# Fitting an antibody to a charged helical surface

A surface rich in charged side chains poses a chemical problem: a binder must displace water from those groups and offer enough in return, through salt bridges, hydrogen bonds and close packing. The target here was a transcriptional regulator with an XRE-family helix-turn-helix domain from Sphingobacteriaceae, possibly one domain of the full protein. The binder was an antibody Fv, numbered sequentially along each chain. All structures and binding effects were computed, not measured, and may be mistaken.

Target sequence: MKIVYQSTYQLIGNNIKRLRKEQGLSQEELANRCERIDRSKISDIENAKEDFMLSTLLEVCAALDQELSVVCSLPSPKATHE

Starting Fv: VH: QVQLTESGPGLVAPSQSLSITCTVSGFSLAYYKMHWVRQPPGKGLEWLVVIYIYGGTHYNSALKSRLSISKDNSKSQVFLKMNSLQTDDTAMYYCARMYSKSYWGQGTTLTVSS VL: DIELTQSPATLSVTPGDSVSLSCRASQSIKKQLHWYQQKSHESPRLLIKYASKLNSGIPSRFSGSGSGTDFTLSINSVETEDFGMYFCQQSLGYPSTFGGGTKLEIK

Structure prediction before any mutation:
Amino acid sequence: MKIVYQSTYQLIGNNIKRLRKEQGLSQEELANRCERIDRSKISDIENAKEDFMLSTLLEVCAALDQELSVVCSLPSPKATHE
Amino acid sequence: QVQLTESGPGLVAPSQSLSITCTVSGFSLAYYKMHWVRQPPGKGLEWLVVIYIYGGTHYNSALKSRLSISKDNSKSQVFLKMNSLQTDDTAMYYCARMYSKSYWGQGTTLTVSS
Amino acid sequence: DIELTQSPATLSVTPGDSVSLSCRASQSIKKQLHWYQQKSHESPRLLIKYASKLNSGIPSRFSGSGSGTDFTLSINSVETEDFGMYFCQQSLGYPSTFGGGTKLEIK
């Protein structure tokens, strides 16, 4: 992963983690809702440790029942924590 | 705008098979899981099955031996099949997209009667 | 399978009353509990997702609370359009399951 994009990967990772926690899911439970993605991959994505394929991100979105735009969005100024 | 429309045979004799189709618009089946739910007349909701974006499935435990689900992403269609129909399979059948945003079709009625 | 028990089976109220509907799970489902409204001859309408998050377009008089096994849907000042059936659904385990429903009817 190119270091110039680290903040973007971390934004996406933070959104995935926030959405997963709002749904009350562990990383293992989210991974179990994926067909091709395990818990360690979820952890790596959340912590911006992987230059993932777009198809990997789209599968995580499907597992969270979320649109890609939501996962890629900046935090709302009025967003509640967790 | 998102739309889901179920279509099916309406009336079927006992022991025969059901085939119903959900046609979606406003989104792609490549990106979202799809569910089937049924509701017998005057009764509650019974979840039937989910199909994942790559075709993985989970079925209602009591109906698993008689149900199958498939989809065709290019036609924007999801297909539900049920074998060995009985009169207690009479219900409204819905396809739906859940949970972050919730979209349900209007449903299609199946009556199983001789 | 995870069972959901809704109570009461029927609530008879006058518009303006505030009510609470109960859904109890046979084992912990964490926050994976959703509430639906269904009026006669209509498809279910999602009200509350993940125990407490109000769905877009739903009036703020609806709220949800709970986690684990005990969940509540609250309607503050019932309006005439709120009469109908209410169902809870869990999404933690497969198969997903619904409660038996609570009918909200005019007294």

In the starting model, heavy CDR-H2 lay against the target's Arg33, Glu35, Arg36, Glu59 and Ala62. Heavy Lys33 paired with target Asp65, and heavy Arg97 and Lys101 with target Glu67. The light chain met the target between Glu22 and Arg33. This Fv was the first lead, and each design was built from and compared with the current lead.

## Design 1: heavy I53M and light Y50I

Together, heavy I53M and light Y50I were predicted to weaken binding greatly. Heavy Met53 in CDR-H2 still touched target Glu59 and Ala62, and light Ile50 in CDR-L2 still touched target Gln23. Despite some new contacts elsewhere, heavy Lys33 lost its salt bridge to target Asp65, and heavy Gly55 its hydrogen bond to target Glu35. The altered shapes may have shifted the fit, but neither swap could be blamed alone.

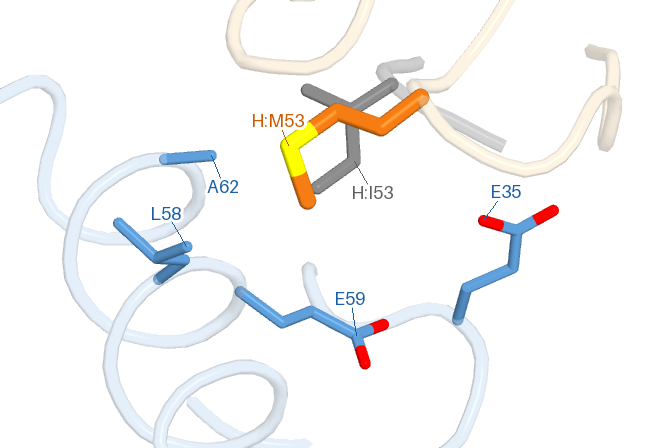
Heavy I53M near target Glu35, Leu58, Glu59 and Ala62, with the old side chain gray, the new one orange and target residues blue. Here and below, any dashes link polar atoms that lie close in one sampled model; the discussion ignores those that don't recur across predictions.

## Design 2: heavy K33N

With heavy K33N in CDR-H1, predicted affinity was far lower. Lysine had formed a salt bridge with target Asp65, whereas the shorter, neutral asparagine bonded to the backbone of target Ala62. Heavy Tyr52 and Tyr54 also loosened their hold on target Glu35. A neutral hydrogen bond apparently could not replace the charge pair.

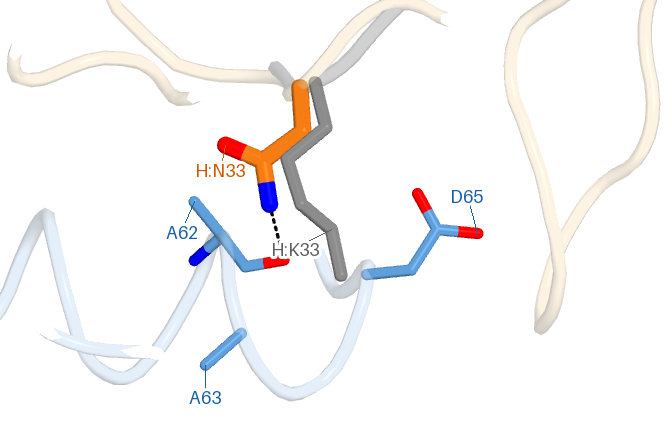
Heavy K33N beside target Ala62, Ala63 and Asp65.

## Design 3: light Y50A and L92H

The design combining light Y50A and L92H ranked much lower. Light Tyr50 had rested against target Gln23, and the backbone of light Leu92 in CDR-L3 had bonded to target Arg33. Neither replacement kept a stable contact. Light Gln32 and Ser91 also lost their bonds to these target residues, suggesting that the light chain's grip had loosened broadly.

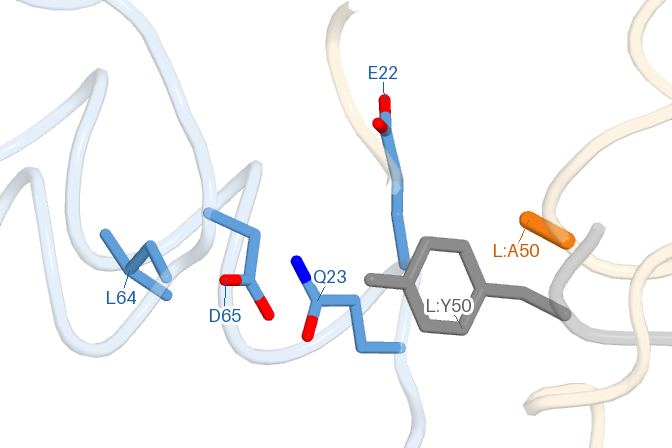
Light Y50A with target Glu22, Gln23, Leu64 and Asp65.

## Design 4: heavy Y99F

Heavy Y99F in CDR-H3 was predicted to be tolerated, with essentially no change in binding. Either ring only grazed target Asp65, so the hydroxyl seemed dispensable. Backbone bonds from heavy Gly55 and light Leu92 disappeared without an evident cost. The current lead was retained.

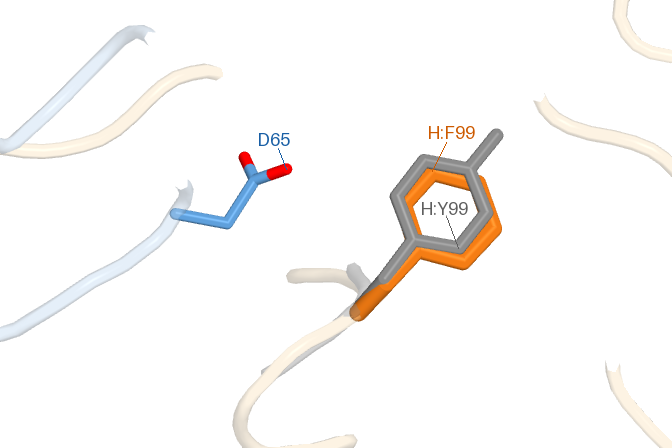
Heavy Y99F next to target Asp65.

## Design 5: heavy G56K

The swap heavy G56K in CDR-H2 was predicted to strengthen binding. Glycine had offered only a backbone hydrogen bond to target Glu35. Lysine kept it, lay along Glu35 and added a hydrogen bond to the backbone of target Asn32. Its long chain probably supplied useful reach and packing, and its charge suited the acidic neighbor, although no salt bridge appeared. This design became the current lead.

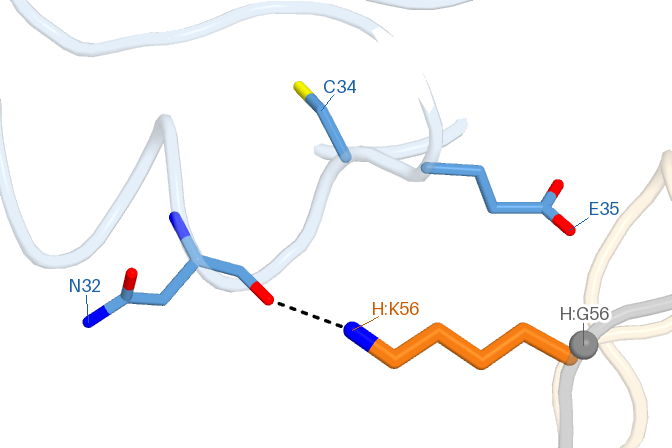
Heavy G56K near target Asn32, Cys34 and Glu35.

## Design 6: heavy S100T and light K31L

Predicted affinity was higher with heavy S100T and light K31L. In the lead, heavy Ser100 in CDR-H3 had hydrogen-bonded to target Gln66. Threonine, with its extra methyl group, nestled against target Asp65 and Gln66 and bonded to the Asp65 backbone instead. In CDR-L1, leucine took over lysine's contact with target Gly24, where charge was perhaps unnecessary. The two contributions could not be separated, and both swaps were carried into the new lead.

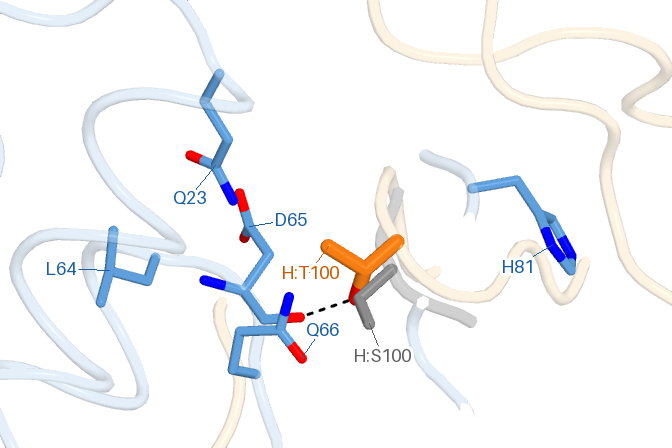
Heavy S100T among target Gln23, Leu64, Asp65, Gln66 and His81.

## Design 7: heavy Y52P and light L92S

Pairing heavy Y52P with light L92S was predicted to be severely damaging. Heavy Tyr52 in CDR-H2 had lain across target Arg33 and Glu35, while light Leu92 had bonded to Arg33. The variant could not be placed reliably on the target, so its contacts were unknown. Proline may have distorted the loop besides removing the ring.

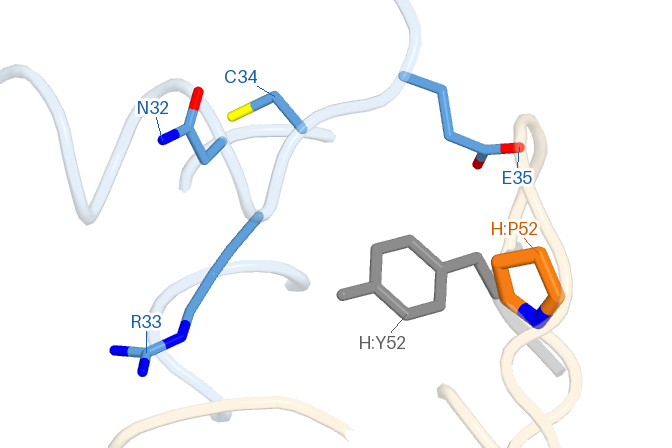
Heavy Y52P, laid onto the earlier design's pose, near target Asn32, Arg33, Cys34 and Glu35.

## Design 8: heavy Y52D and light L31S

The Fv carrying heavy Y52D and light L31S was predicted to bind far more weakly. Aspartate replaced the ring with a negative charge close to target Glu35, and heavy residues 54 to 56 lost hydrogen bonds. Light Ser31 only brushed target Gln23 and Gly24. Repulsion was a plausible cause, though reduced light-chain packing may have contributed.

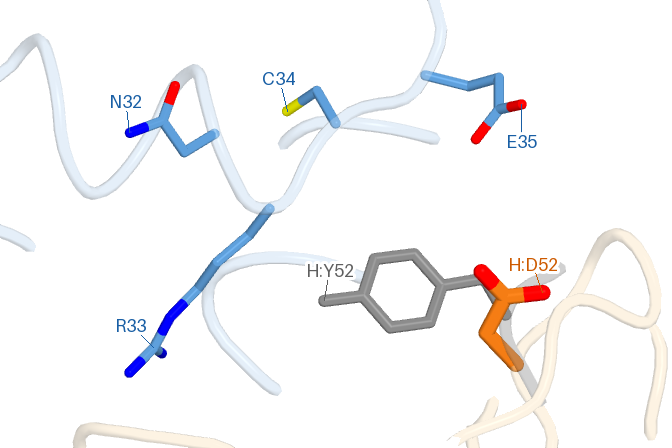
Heavy Y52D beside target Asn32, Arg33, Cys34 and Glu35.

## Design 9: light Y50S

On its own, light Y50S was predicted to weaken binding sharply. In the current lead, the tyrosine both leaned on target Gln23 and hydrogen-bonded to it. Serine scarcely reached Gln23 or Glu22, and heavy Lys56 and Thr100 also lost contacts. A hydroxyl evidently did little without the ring to position it, consistent with the earlier isoleucine and alanine designs.

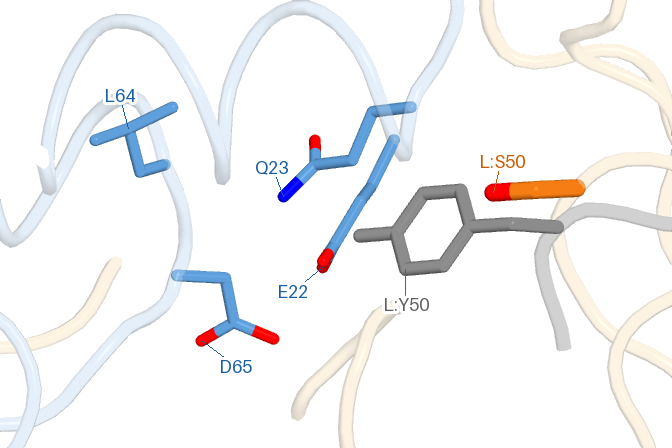
Light Y50S with target Glu22, Gln23, Leu64 and Asp65.

## Design 10: heavy Y52I

Heavy Y52I ranked lower than the current lead. Isoleucine kept contact with target Glu35 but not target Arg33, which now sat near the like-charged heavy Lys33. Heavy Lys56 lost its bond to target Asn32. Hydrophobicity alone seemed insufficient, perhaps because a broad ring was needed to cover the arginine and glutamate together.

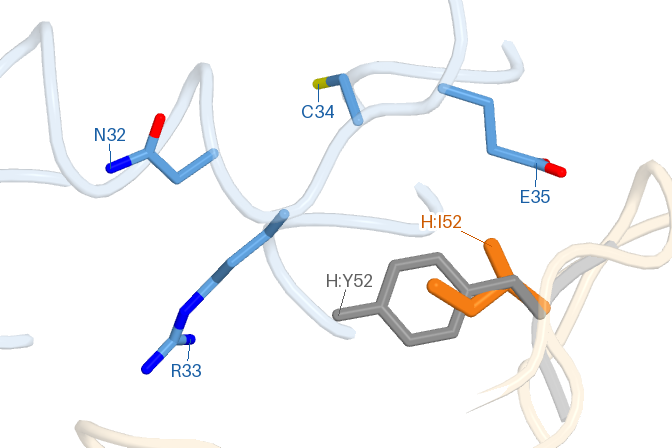
Heavy Y52I near target Asn32, Arg33, Cys34 and Glu35.

## Design 11: light S91A

Predicted affinity was lower after light S91A in CDR-L3. Alanine preserved serine's backbone hydrogen bond to target Arg33, so the contacts did not explain the decline. The missing hydroxyl may have had a role within the antibody.

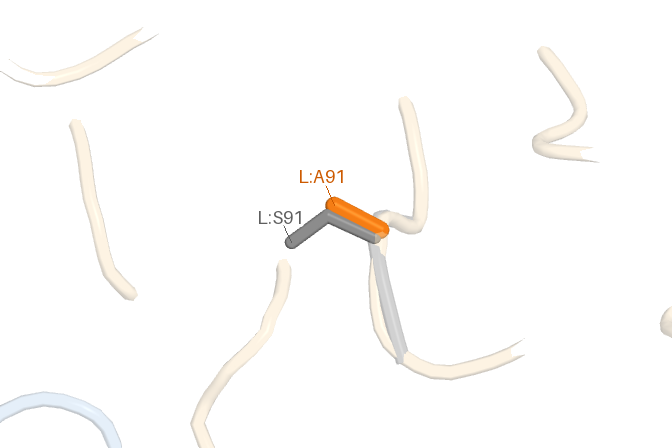
Light S91A, with no target residue close enough to be drawn.

## Design 12: heavy I53S and light L92I

Heavy I53S with light L92I ranked far below the current lead. Heavy Ile53 had sat against target Glu59 and Ala62, and light Leu92 had bonded through its backbone to target Arg33. No dependable binding arrangement emerged for the variant. Lost nonpolar bulk at heavy 53 or altered branching at light 92 could have been responsible.

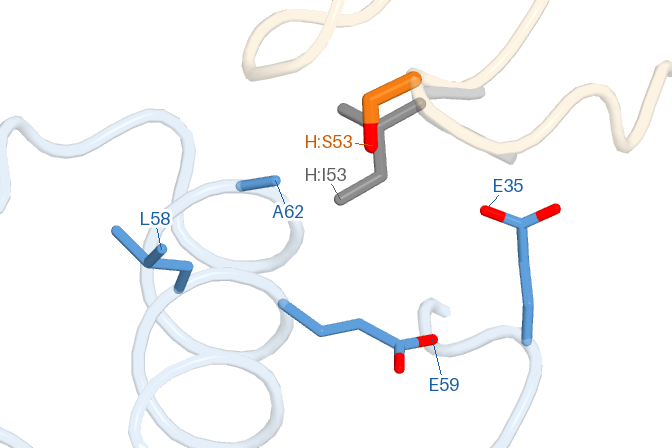
Heavy I53S, laid onto the earlier design's pose, near target Glu35, Leu58, Glu59 and Ala62.

## Design 13: heavy Y99S and light S91T

The swaps heavy Y99S and light S91T were together predicted to weaken binding. Heavy Ser99 met target Asp65 more fully than tyrosine had, and light Thr91 kept the backbone bond to target Arg33. At target Glu67, heavy Tyr32 gained a hydrogen bond but heavy Lys101 lost its salt bridge. That exchange may have been unfavorable, though it could not be traced to either swap.

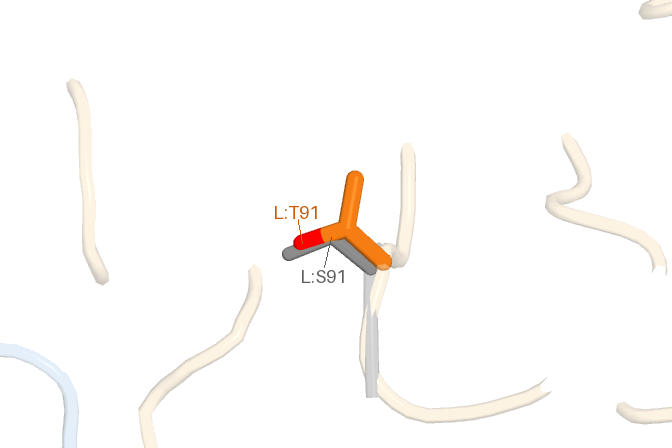
Light S91T, with no target residue near enough to appear.

## Design 14: heavy Y54F

Heavy Y54F in CDR-H2 left predicted affinity about the same. Phenylalanine gave up tyrosine's contact with target Arg36 but kept those with target Glu35 and Glu59, including the backbone bond to Glu35. The ring therefore seemed sufficient without its hydroxyl. The current lead kept tyrosine.

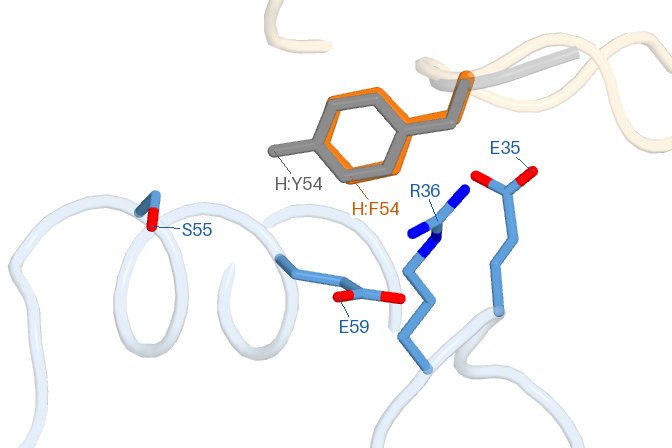
Heavy Y54F among target Glu35, Arg36, Ser55 and Glu59.

## Design 15: heavy Y52L and Y54I

Combining heavy Y52L and Y54I was predicted to be highly damaging. The tyrosines had flanked target Glu35, but their aliphatic replacements left that site and only skimmed target Asp38. Heavy Lys56 also lost its bond to target Asn32. The rings had probably helped to seat CDR-H2, though this design could not show which mattered more.

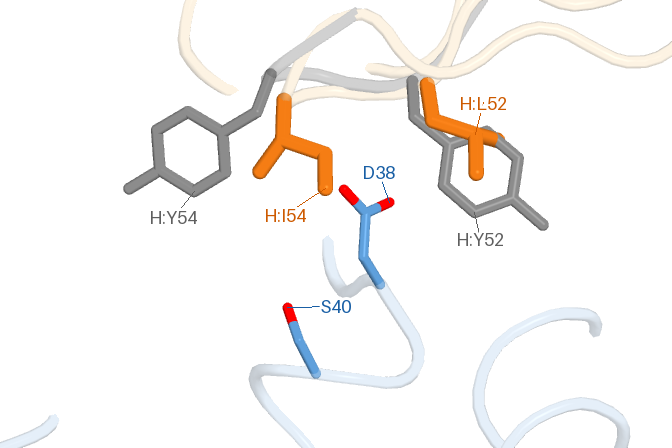
Heavy Y54I and Y52L near target Asp38 and Ser40, with the old binder laid onto the new pose.

## Design 16: heavy G55P and light L31F

With heavy G55P and light L31F, the Fv was predicted to bind much more weakly. Light Phe31 still touched target Gly24, as leucine had. Heavy Pro55 lost glycine's backbone bond to target Glu35, and heavy residues 52 to 54 each lost contact too. Proline lacks an amide hydrogen and restricts the backbone, making it the likelier cause, although it was not tested alone.

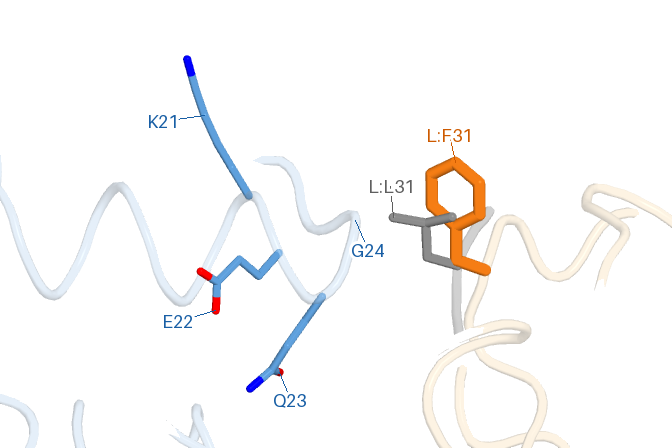
Light L31F beside target Lys21, Glu22, Gln23 and Gly24.

## What this target wants from a binder

The best Fv was design 6, carrying heavy G56K, heavy S100T and light K31L. It had a confidently modelled interface and higher predicted affinity than the starting Fv.

Final Fv: VH: QVQLTESGPGLVAPSQSLSITCTVSGFSLAYYKMHWVRQPPGKGLEWLVVIYIYGKTHYNSALKSRLSISKDNSKSQVFLKMNSLQTDDTAMYYCARMYTKSYWGQGTTLTVSS VL: DIELTQSPATLSVTPGDSVSLSCRASQSIKLQLHWYQQKSHESPRLLIKYASKLNSGIPSRFSGSGSGTDFTLSINSVETEDFGMYFCQQSLGYPSTFGGGTKLEIK

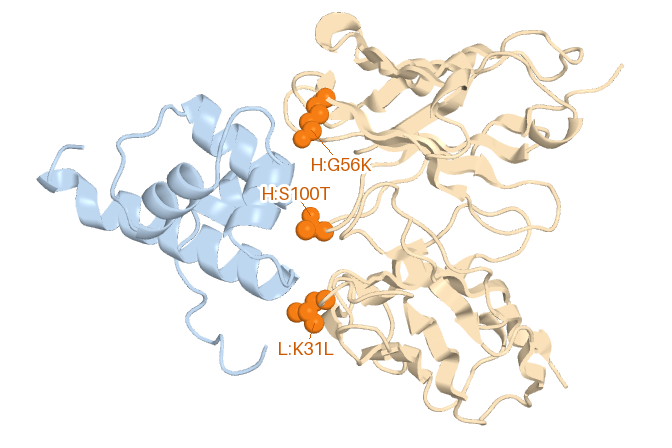
The whole final complex, with the target pale blue, the binder pale orange and side chains that differ from the start as orange spheres.

The predictions favored a CDR-H2 that wrapped target Glu35: tyrosine at heavy 52, either tyrosine or phenylalanine at heavy 54, and lysine at heavy 56 reaching the target's Asn32 backbone. Heavy Ile53 and Gly55 appeared worth keeping, though they were changed only alongside other residues. Heavy 33 favored a long, positive side chain for target Asp65, and heavy Arg97 and Lys101, never swapped, paired with target Glu67. Heavy Thr100 and light Leu31 were favored as a pair, while heavy 99 tolerated phenylalanine.

On the light chain, the predictions favored Tyr50 against target Gln23 and Ser91 in the loop that bonded to target Arg33. Every design that replaced light Leu92 ranked far lower, though always with a second swap. The changes to avoid, on this computed evidence, were removing the rings at heavy 52 or light 50, neutralizing heavy 33 and, less certainly, placing proline in CDR-H2 or an acid beside target Glu35.